Q: The target is YceD, a large ribosomal RNA subunit accumulation protein from Piscirickettsiaceae: MRAMLDKLPDLIDPVYSSQHDKRFVARVNQERFPRLKQLLFSAEHDVEVDVHFYYHPQYKMHGFDMELDTVFTLECQRSLKGFDYPSSSTITGVFVESMALAEDLPSDVEVYEVSEEKISLMDLVEDELMLSVPLSPINEASEMDYQNPSEEVGLPEEKELEKKENPFAALKGLKDNPN

The starting design is a 72-residue minibinder: QASASEIIEMLEMLISMLEDLLEEMKRSAGSGGSASSYRMRRAIRKAIIELIVLLFQMQREERRERRRRRRQ

The two are predicted to dock like this:
Amino acid sequence: MRAMLDKLPDLIDPVYSSQHDKRFVARVNQERFPRLKQLLFSAEHDVEVDVHFYYHPQYKMHGFDMELDTVFTLECQRSLKGFDYPSSSTITGVFVESMALAEDLPSDVEVYEVSEEKISLMDLVEDELMLSVPLSPINEASEMDYQNPSEEVGLPEEKELEKKENPFAALKGLKDNPN
Amino acid sequence: QASASEIIEMLEMLISMLEDLLEEMKRSAGSGGSASSYRMRRAIRKAIIELIVLLFQMQREERRERRRRRRQ
């Protein structure tokens, strides 16, 4: 494991990877995640993936630790403009041949039943990323703009997208404008 | 009959309930969980992912509809 990769391997053997202490460190463009893209305003950034497959001696099971770092570009629910939302996640997983063997494991560990087949590392990563996206994203950097959400009744119905960026706070003094 | 915004709110509540259920299942397992618990947790996680995609699709459509009404 010497350098940052451009991509993750498509399929990996989880038991083999754990037995050989495989570690994959990659920077993967968000465009490579088709389900995640549906949640983004735009897929502008990369996902930094660091996954280490190893034997967990405390559980006596093969598994992994995964770290994910990215910046999601999301649509603000209030302003409807894109904004950046940093996201960091850590995941610990274990592999079992049968879920019946998944007894007495820590509750914060994710358990994966392996059927002797290879698994998709991209799917594992994508699932965790999707669970990390906030449901109702609001750009907290513009929180002062939200203090006057009824930006004048004069919504520019006649001018469509007249409201360029978010001047809510700047228009606070115009709260008495009709419209 | 339910409006789009009402359906969006129900989806947000449903996802939030499933997330709370996951957390409670983790907490109530104490020092270890059962096989059926882990199987259920994985099913719930998959369901949450599917619901999130639906939620974001509906939110996007709702915003487009609001923009259309503003233009005349």

How does it sit?

A: All structures and binding outcomes here come from computation, not experiment. The binder has two helices joined by a loop, and the second makes most of the contacts. Its Y38, R41 and R45 meet the target around L105 to V111, its I48, I49, I52 and F56 cover a hydrophobic patch spanning target L39, M130, L131 and V133, and its R63 and R67 pair with target E75.

Q: Binder K26 and R41 both bond to target S107 and E110, while Y38 lies against target A102, L105 and V111. Which way does K26R+Y38Q+R41K shift affinity?

A: Neither way; predicted affinity is about unchanged. R26 keeps the E110 salt bridge, K41 the S107 bond, and Q38 the A102 and V111 contacts. Other links go, but a new backbone bond from G33 to target L105 may compensate.

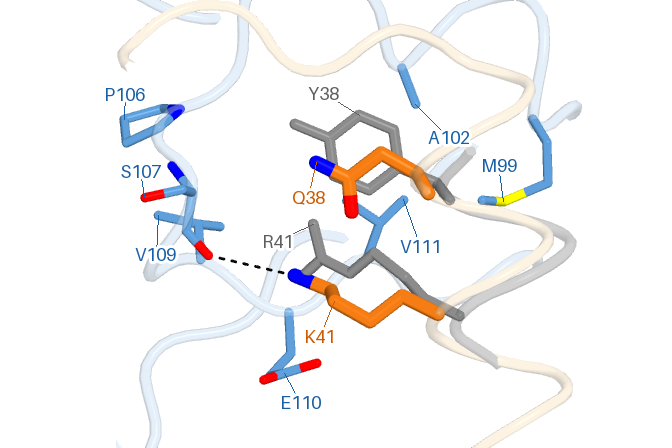
Y38Q and R41K near target A102, S107, E110 and V111, with old side chains gray, new ones orange and target residues blue. In every panel, a dashed line is a polar contact in that particular model; the text goes by what most predictions agree on, which may be fewer bonds.

Q: A35 rests on target M99 and A100, and R71 has no steady partner. Would you expect A35V+R71Y to destabilise the complex?

A: No, predicted stability stays about the same. V35 also reaches target E103, to no evident benefit, and Y71 finds no partner.

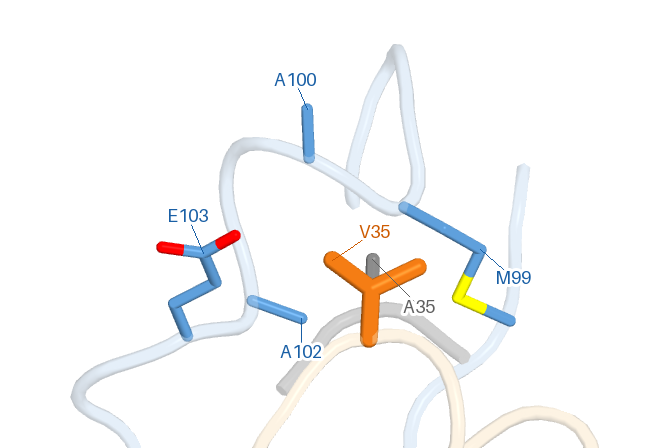
A35V beside target M99, A100 and E103.

Q: Q57 bonds to target Q38, and R67 to target E75. Changing these along with A35, does binding get worse or better with A35R+Q57R+R67K?

A: Most likely neither. The pose shifts, R57 keeps its bond, and R35 and R39 form salt bridges with target E103 and E113. These may offset the lost contacts of binder K26, G33 and position 67.

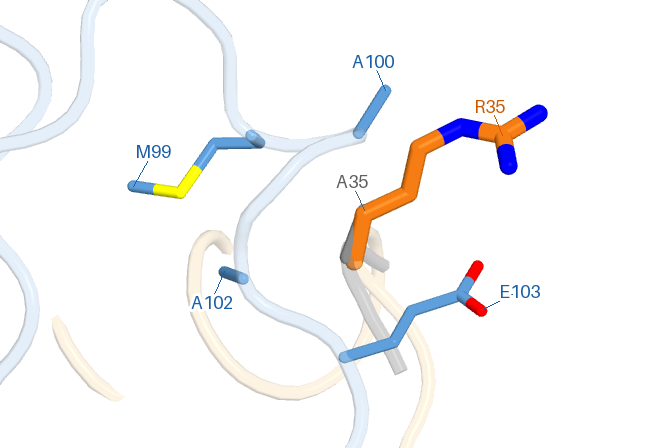
A35R beside target M99, A100 and E103.

Q: I15 leans on target L135, and A35 on target M99 and A100. Does I15F+A35Y reduce the binder's hold?

A: Yes, the predicted hold is weaker. Both rings keep those partners, but the pose shifts and binder K26 and G33 lose their bonds. The added bulk may displace the binder, though either ring could be responsible.

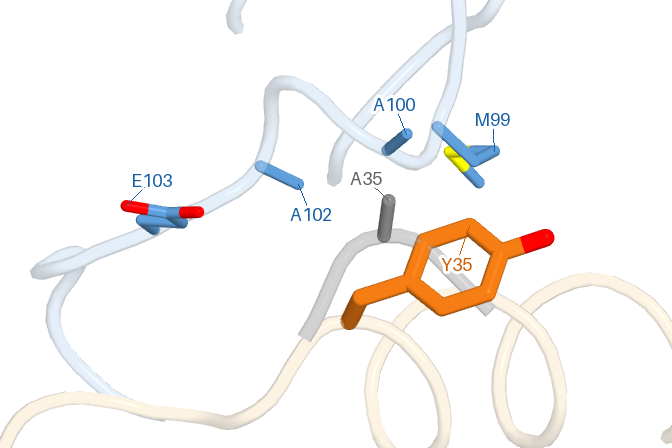
A35Y beside target M99 and A100.

Q: S31 grazes target D104 to P106, I48 contacts target L131, and R60 bonds to the backbone of target Q38. Summarise the consequence of S31G+I48L+R60Q.

A: Predicted binding is essentially unaltered. Leucine covers L131 as isoleucine did, and G31 still grazes the target. Q60 loses the backbone bond, which therefore seems dispensable.

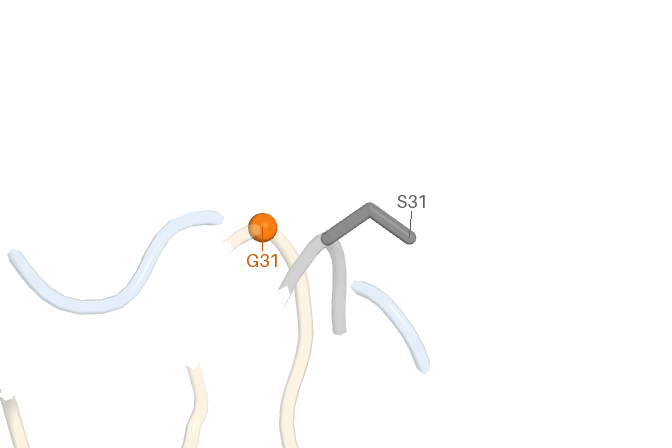
S31G, with no target residue close enough to be drawn.

Q: R45 lies on target L131 and pairs with E110 and E128, while V53 brushes target Q38, L39 and M130. With A35 changing too, predict the direction for A35Q+R45S+V53L.

A: Sharply downward; predicted affinity drops, and no reliable pose emerges. Serine can replace neither arginine's reach nor its charge between two glutamates. That makes R45S the likeliest cause, though it is not isolated.

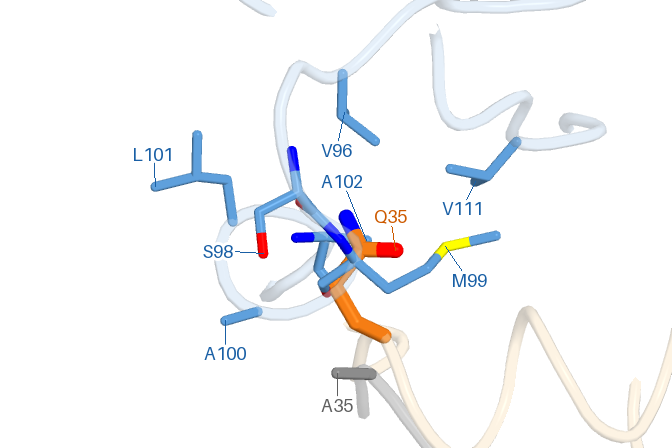
A35Q laid onto the earlier design's pose, near target M99, A100 and A102.

Q: S34 skims target A102, next to where A35 meets target M99 and A100. Would S34T+A35S destabilise the complex?

A: No, the complex is predicted to be stabilised, and this becomes the parent sequence. T34 still only skims A102. S35 gives up M99 but forms a backbone-to-backbone bond with target A102, and binder G30 gains a bond to target S107. The pair may seat the loop and the start of the helix more snugly.

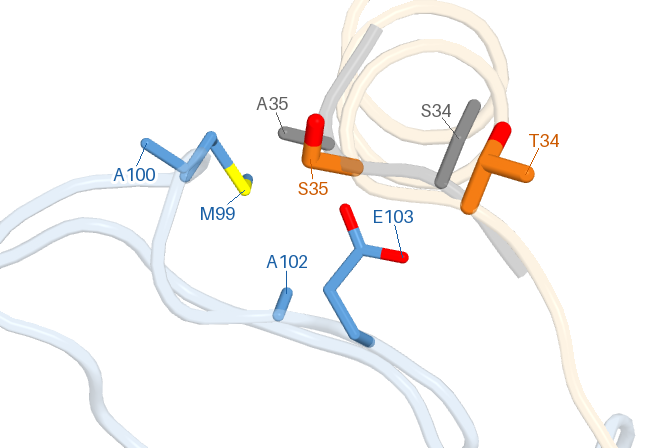
S34T and A35S near target A100 and A102.

Q: R41 bonds to the backbone of target S107 and V109 and pairs with E110. R66 has no steady partner. Is binding worse or better with R41E+R66F?

A: Much worse, in the prediction. The binder adopts a different pose, with neither new residue engaged. Glutamate would repel target E110 and cannot donate hydrogen bonds to backbone carbonyls. Since lysine was tolerated at 41, charge reversal is the probable cause.

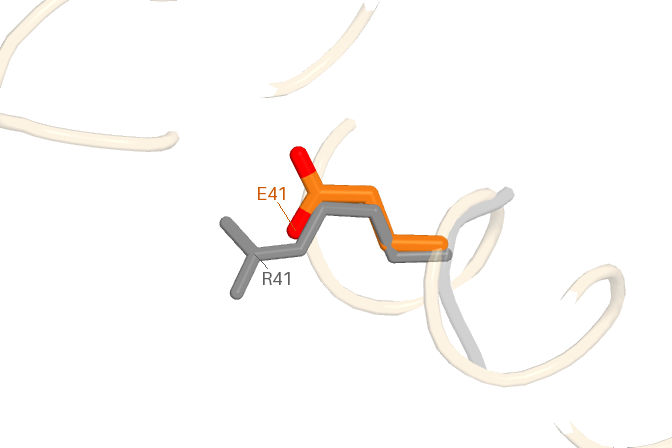
R41E, with the old binder laid onto the new pose and no target residue close enough to be drawn.

Q: G32 sits loosely by target D104 and L105, and Q59 by target Q77 and L135. Does G32N+Q59L loosen the hold?

A: No, the predicted hold is about the same. N32 remains marginal and L59 makes no steady contact, so both positions look peripheral.

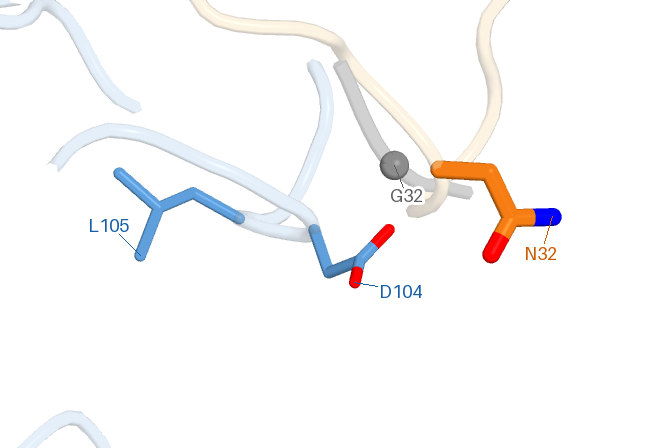
G32N near target D104 and L105.

Q: G33 shares a backbone bond with target D104, I52 sits against target L39 and L135, and L55 now only brushes L135. Summarise the consequence of G33S+I52K+L55Y.

A: Enhanced predicted binding, making this the new parent sequence. S33 keeps the D104 bond. K52 retains both leucine contacts and adds hydrogen bonds to the backbone of target M130, L131 and V133. Y55 lies on L135 and bonds to target S136, while G30 loses its S107 bond.

Lysine plausibly suits this spot because its carbon chain covers the leucines while its amine caps carbonyls at the end of a target helix. The three mutations came together, so none can take sole credit.

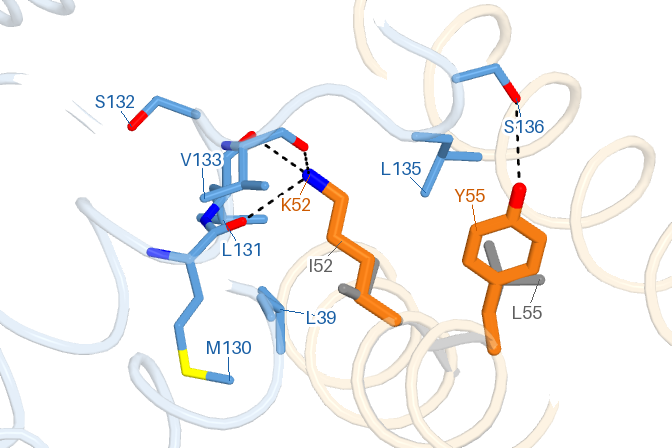
I52K and L55Y among target L39, M130, L131, V133, L135 and S136.

Q: E9 has no steady partner. Y38 contacts target A102, L105 and V111 and bonds to the L105 backbone. Which way does E9V+Y38H move affinity?

A: Neither way, by prediction. V9 stays unengaged, and histidine reproduces tyrosine's contacts. Binder S33 gains a bond to target L105, perhaps balancing the loss of R41's links to target V109 and E110 and Y55's to S136.

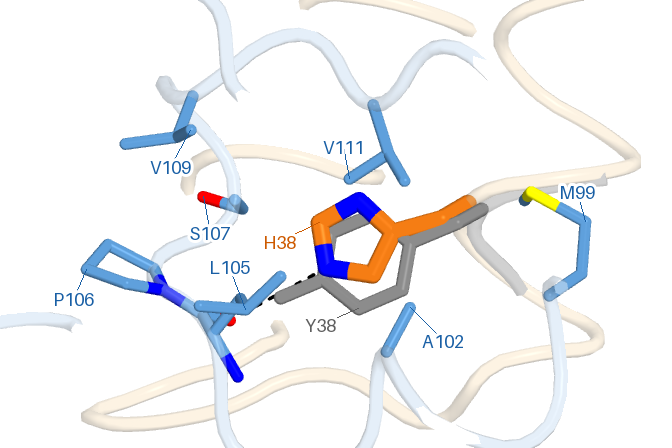
Y38H beside target A102, L105 and V111.

Q: S5 and I8 lack steady target contacts, and V53 brushes target Q38, L39 and M130. Would you expect S5A+I8V+V53I to destabilise the complex?

A: No, stability likely stays the same. A5 and V8 remain unengaged. I53 settles against target M130, apparently too small an addition to matter.

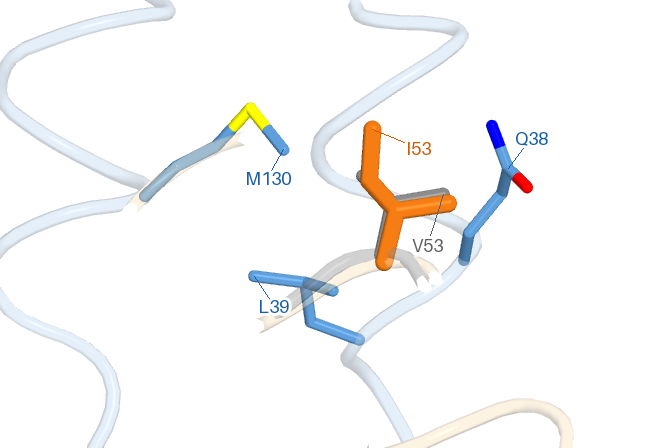
V53I near target Q38, L39 and M130.

Q: E9 and R66 are unpartnered, and Y38 sits on target A102, L105 and V111. Is binding worse or better with E9V+Y38H+R66E?

A: Most likely neither. H38 again stands in for tyrosine, and binder S35 trades its bond with target A102 for one with E103. E66 contacts nothing steadily. Tolerating a charge reversal at 66 supports the idea that R41E caused the earlier large drop.

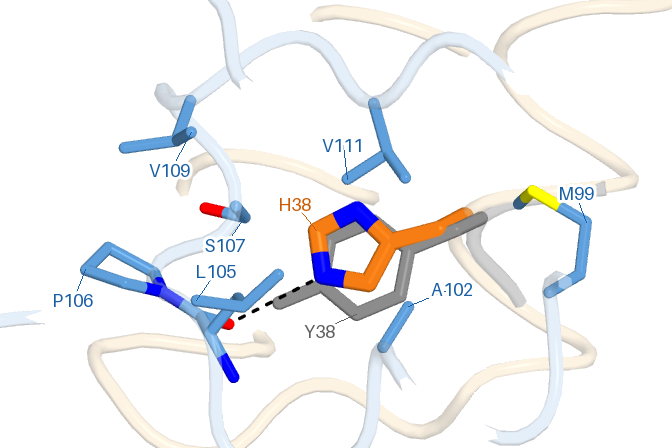
Y38H against target A102, L105 and V111.

Q: Pairing that same Y38 mutation with changes at the unengaged I8 and E9, does I8V+E9V+Y38H reduce the hold?

A: No, the modelled hold is little affected. Neither valine engages, and H38 keeps its partners. Binder S33 and S35 gain bonds to target L105 and E103, while K26 loses target E110 and R41 loses V109, seemingly an even exchange.

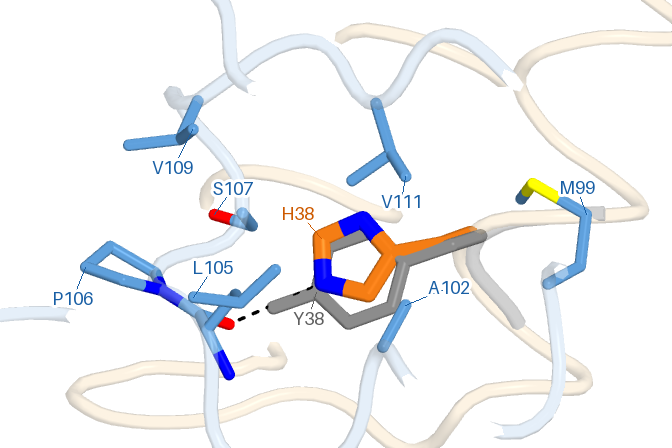
Y38H near target A102, L105 and V111.

Q: E12 touches target L135 and bonds to S136, E19 grazes target L131, and S31 now has no steady partner. Summarise the consequence of E12H+E19Q+S31I.

A: Predicted binding is about unaltered. H12 keeps both contacts, suggesting that this position needs no negative charge. Q19 is unengaged and I31 only grazes target D104. Binder G32 gains a bond to D104, while Y55 loses its bond to S136.

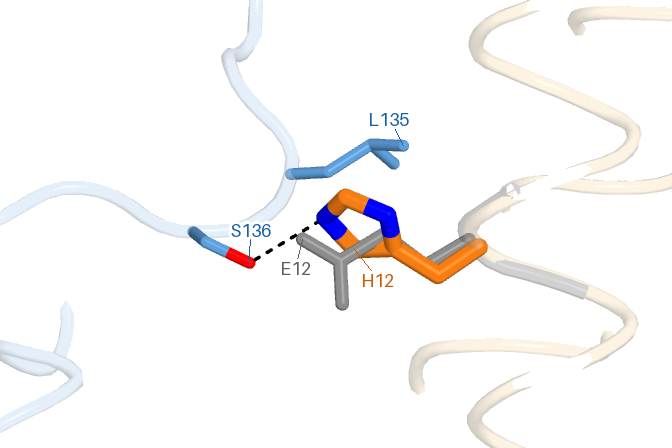
E12H beside target L135 and S136.

Q: Y38 contacts target A102, L105 and V111, and V53 lies loosely near target M130. Predict the direction for Y38H+V53I.

A: Neither direction; affinity is likely unchanged. H38 preserves the ring's contacts, and I53 reaches target R35 and M130. Binder S33 and S35 gain bonds while R41 loses one, but the contacts don't explain why the additions bring no benefit.

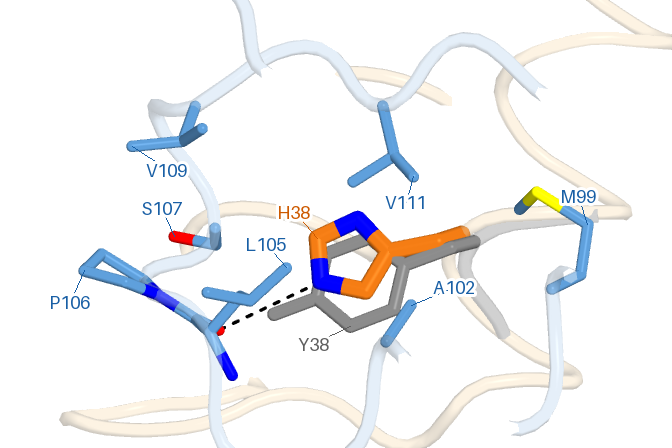
Y38H alongside target A102, L105 and V111.

Q: Which design is best overall?

A: The parent sequence carrying G33S+S34T+A35S+I52K+L55Y, which is predicted to bind better than the start, with a confidently modelled interface: QASASEIIEMLEMLISMLEDLLEEMKRSAGSGSTSSSYRMRRAIRKAIIELKVLYFQMQREERRERRRRRRQ

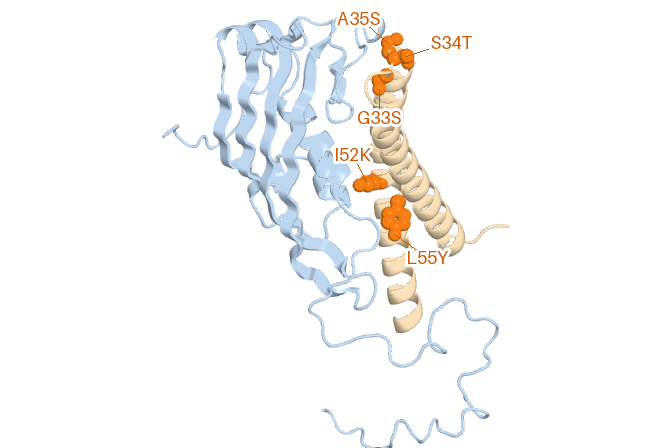
The whole final complex, with the target pale blue, the binder pale orange and side chains that differ from the start as orange spheres.

Q: What does this target want from a binder?

A: The predictions favor positive side chains at binder 41 and 45, facing target E110 and E128, and hydrophobic ones at 48, 49 and 56, over target L131, M130 and L39. They favor lysine at 52, reaching the target backbone, together with tyrosine at 55, on target L135 and S136. Serine at 35, paired with threonine at 34, suits the stretch around target A102. Position 38 accepts tyrosine or histidine, and even glutamine.

The changes to avoid, each inferred from combined mutations, are a negative charge at 41, a short side chain at 45, and aromatic rings at 15 and 35 together. Mutations at unengaged positions such as 5, 8, 9 and 71 bring no predicted gain.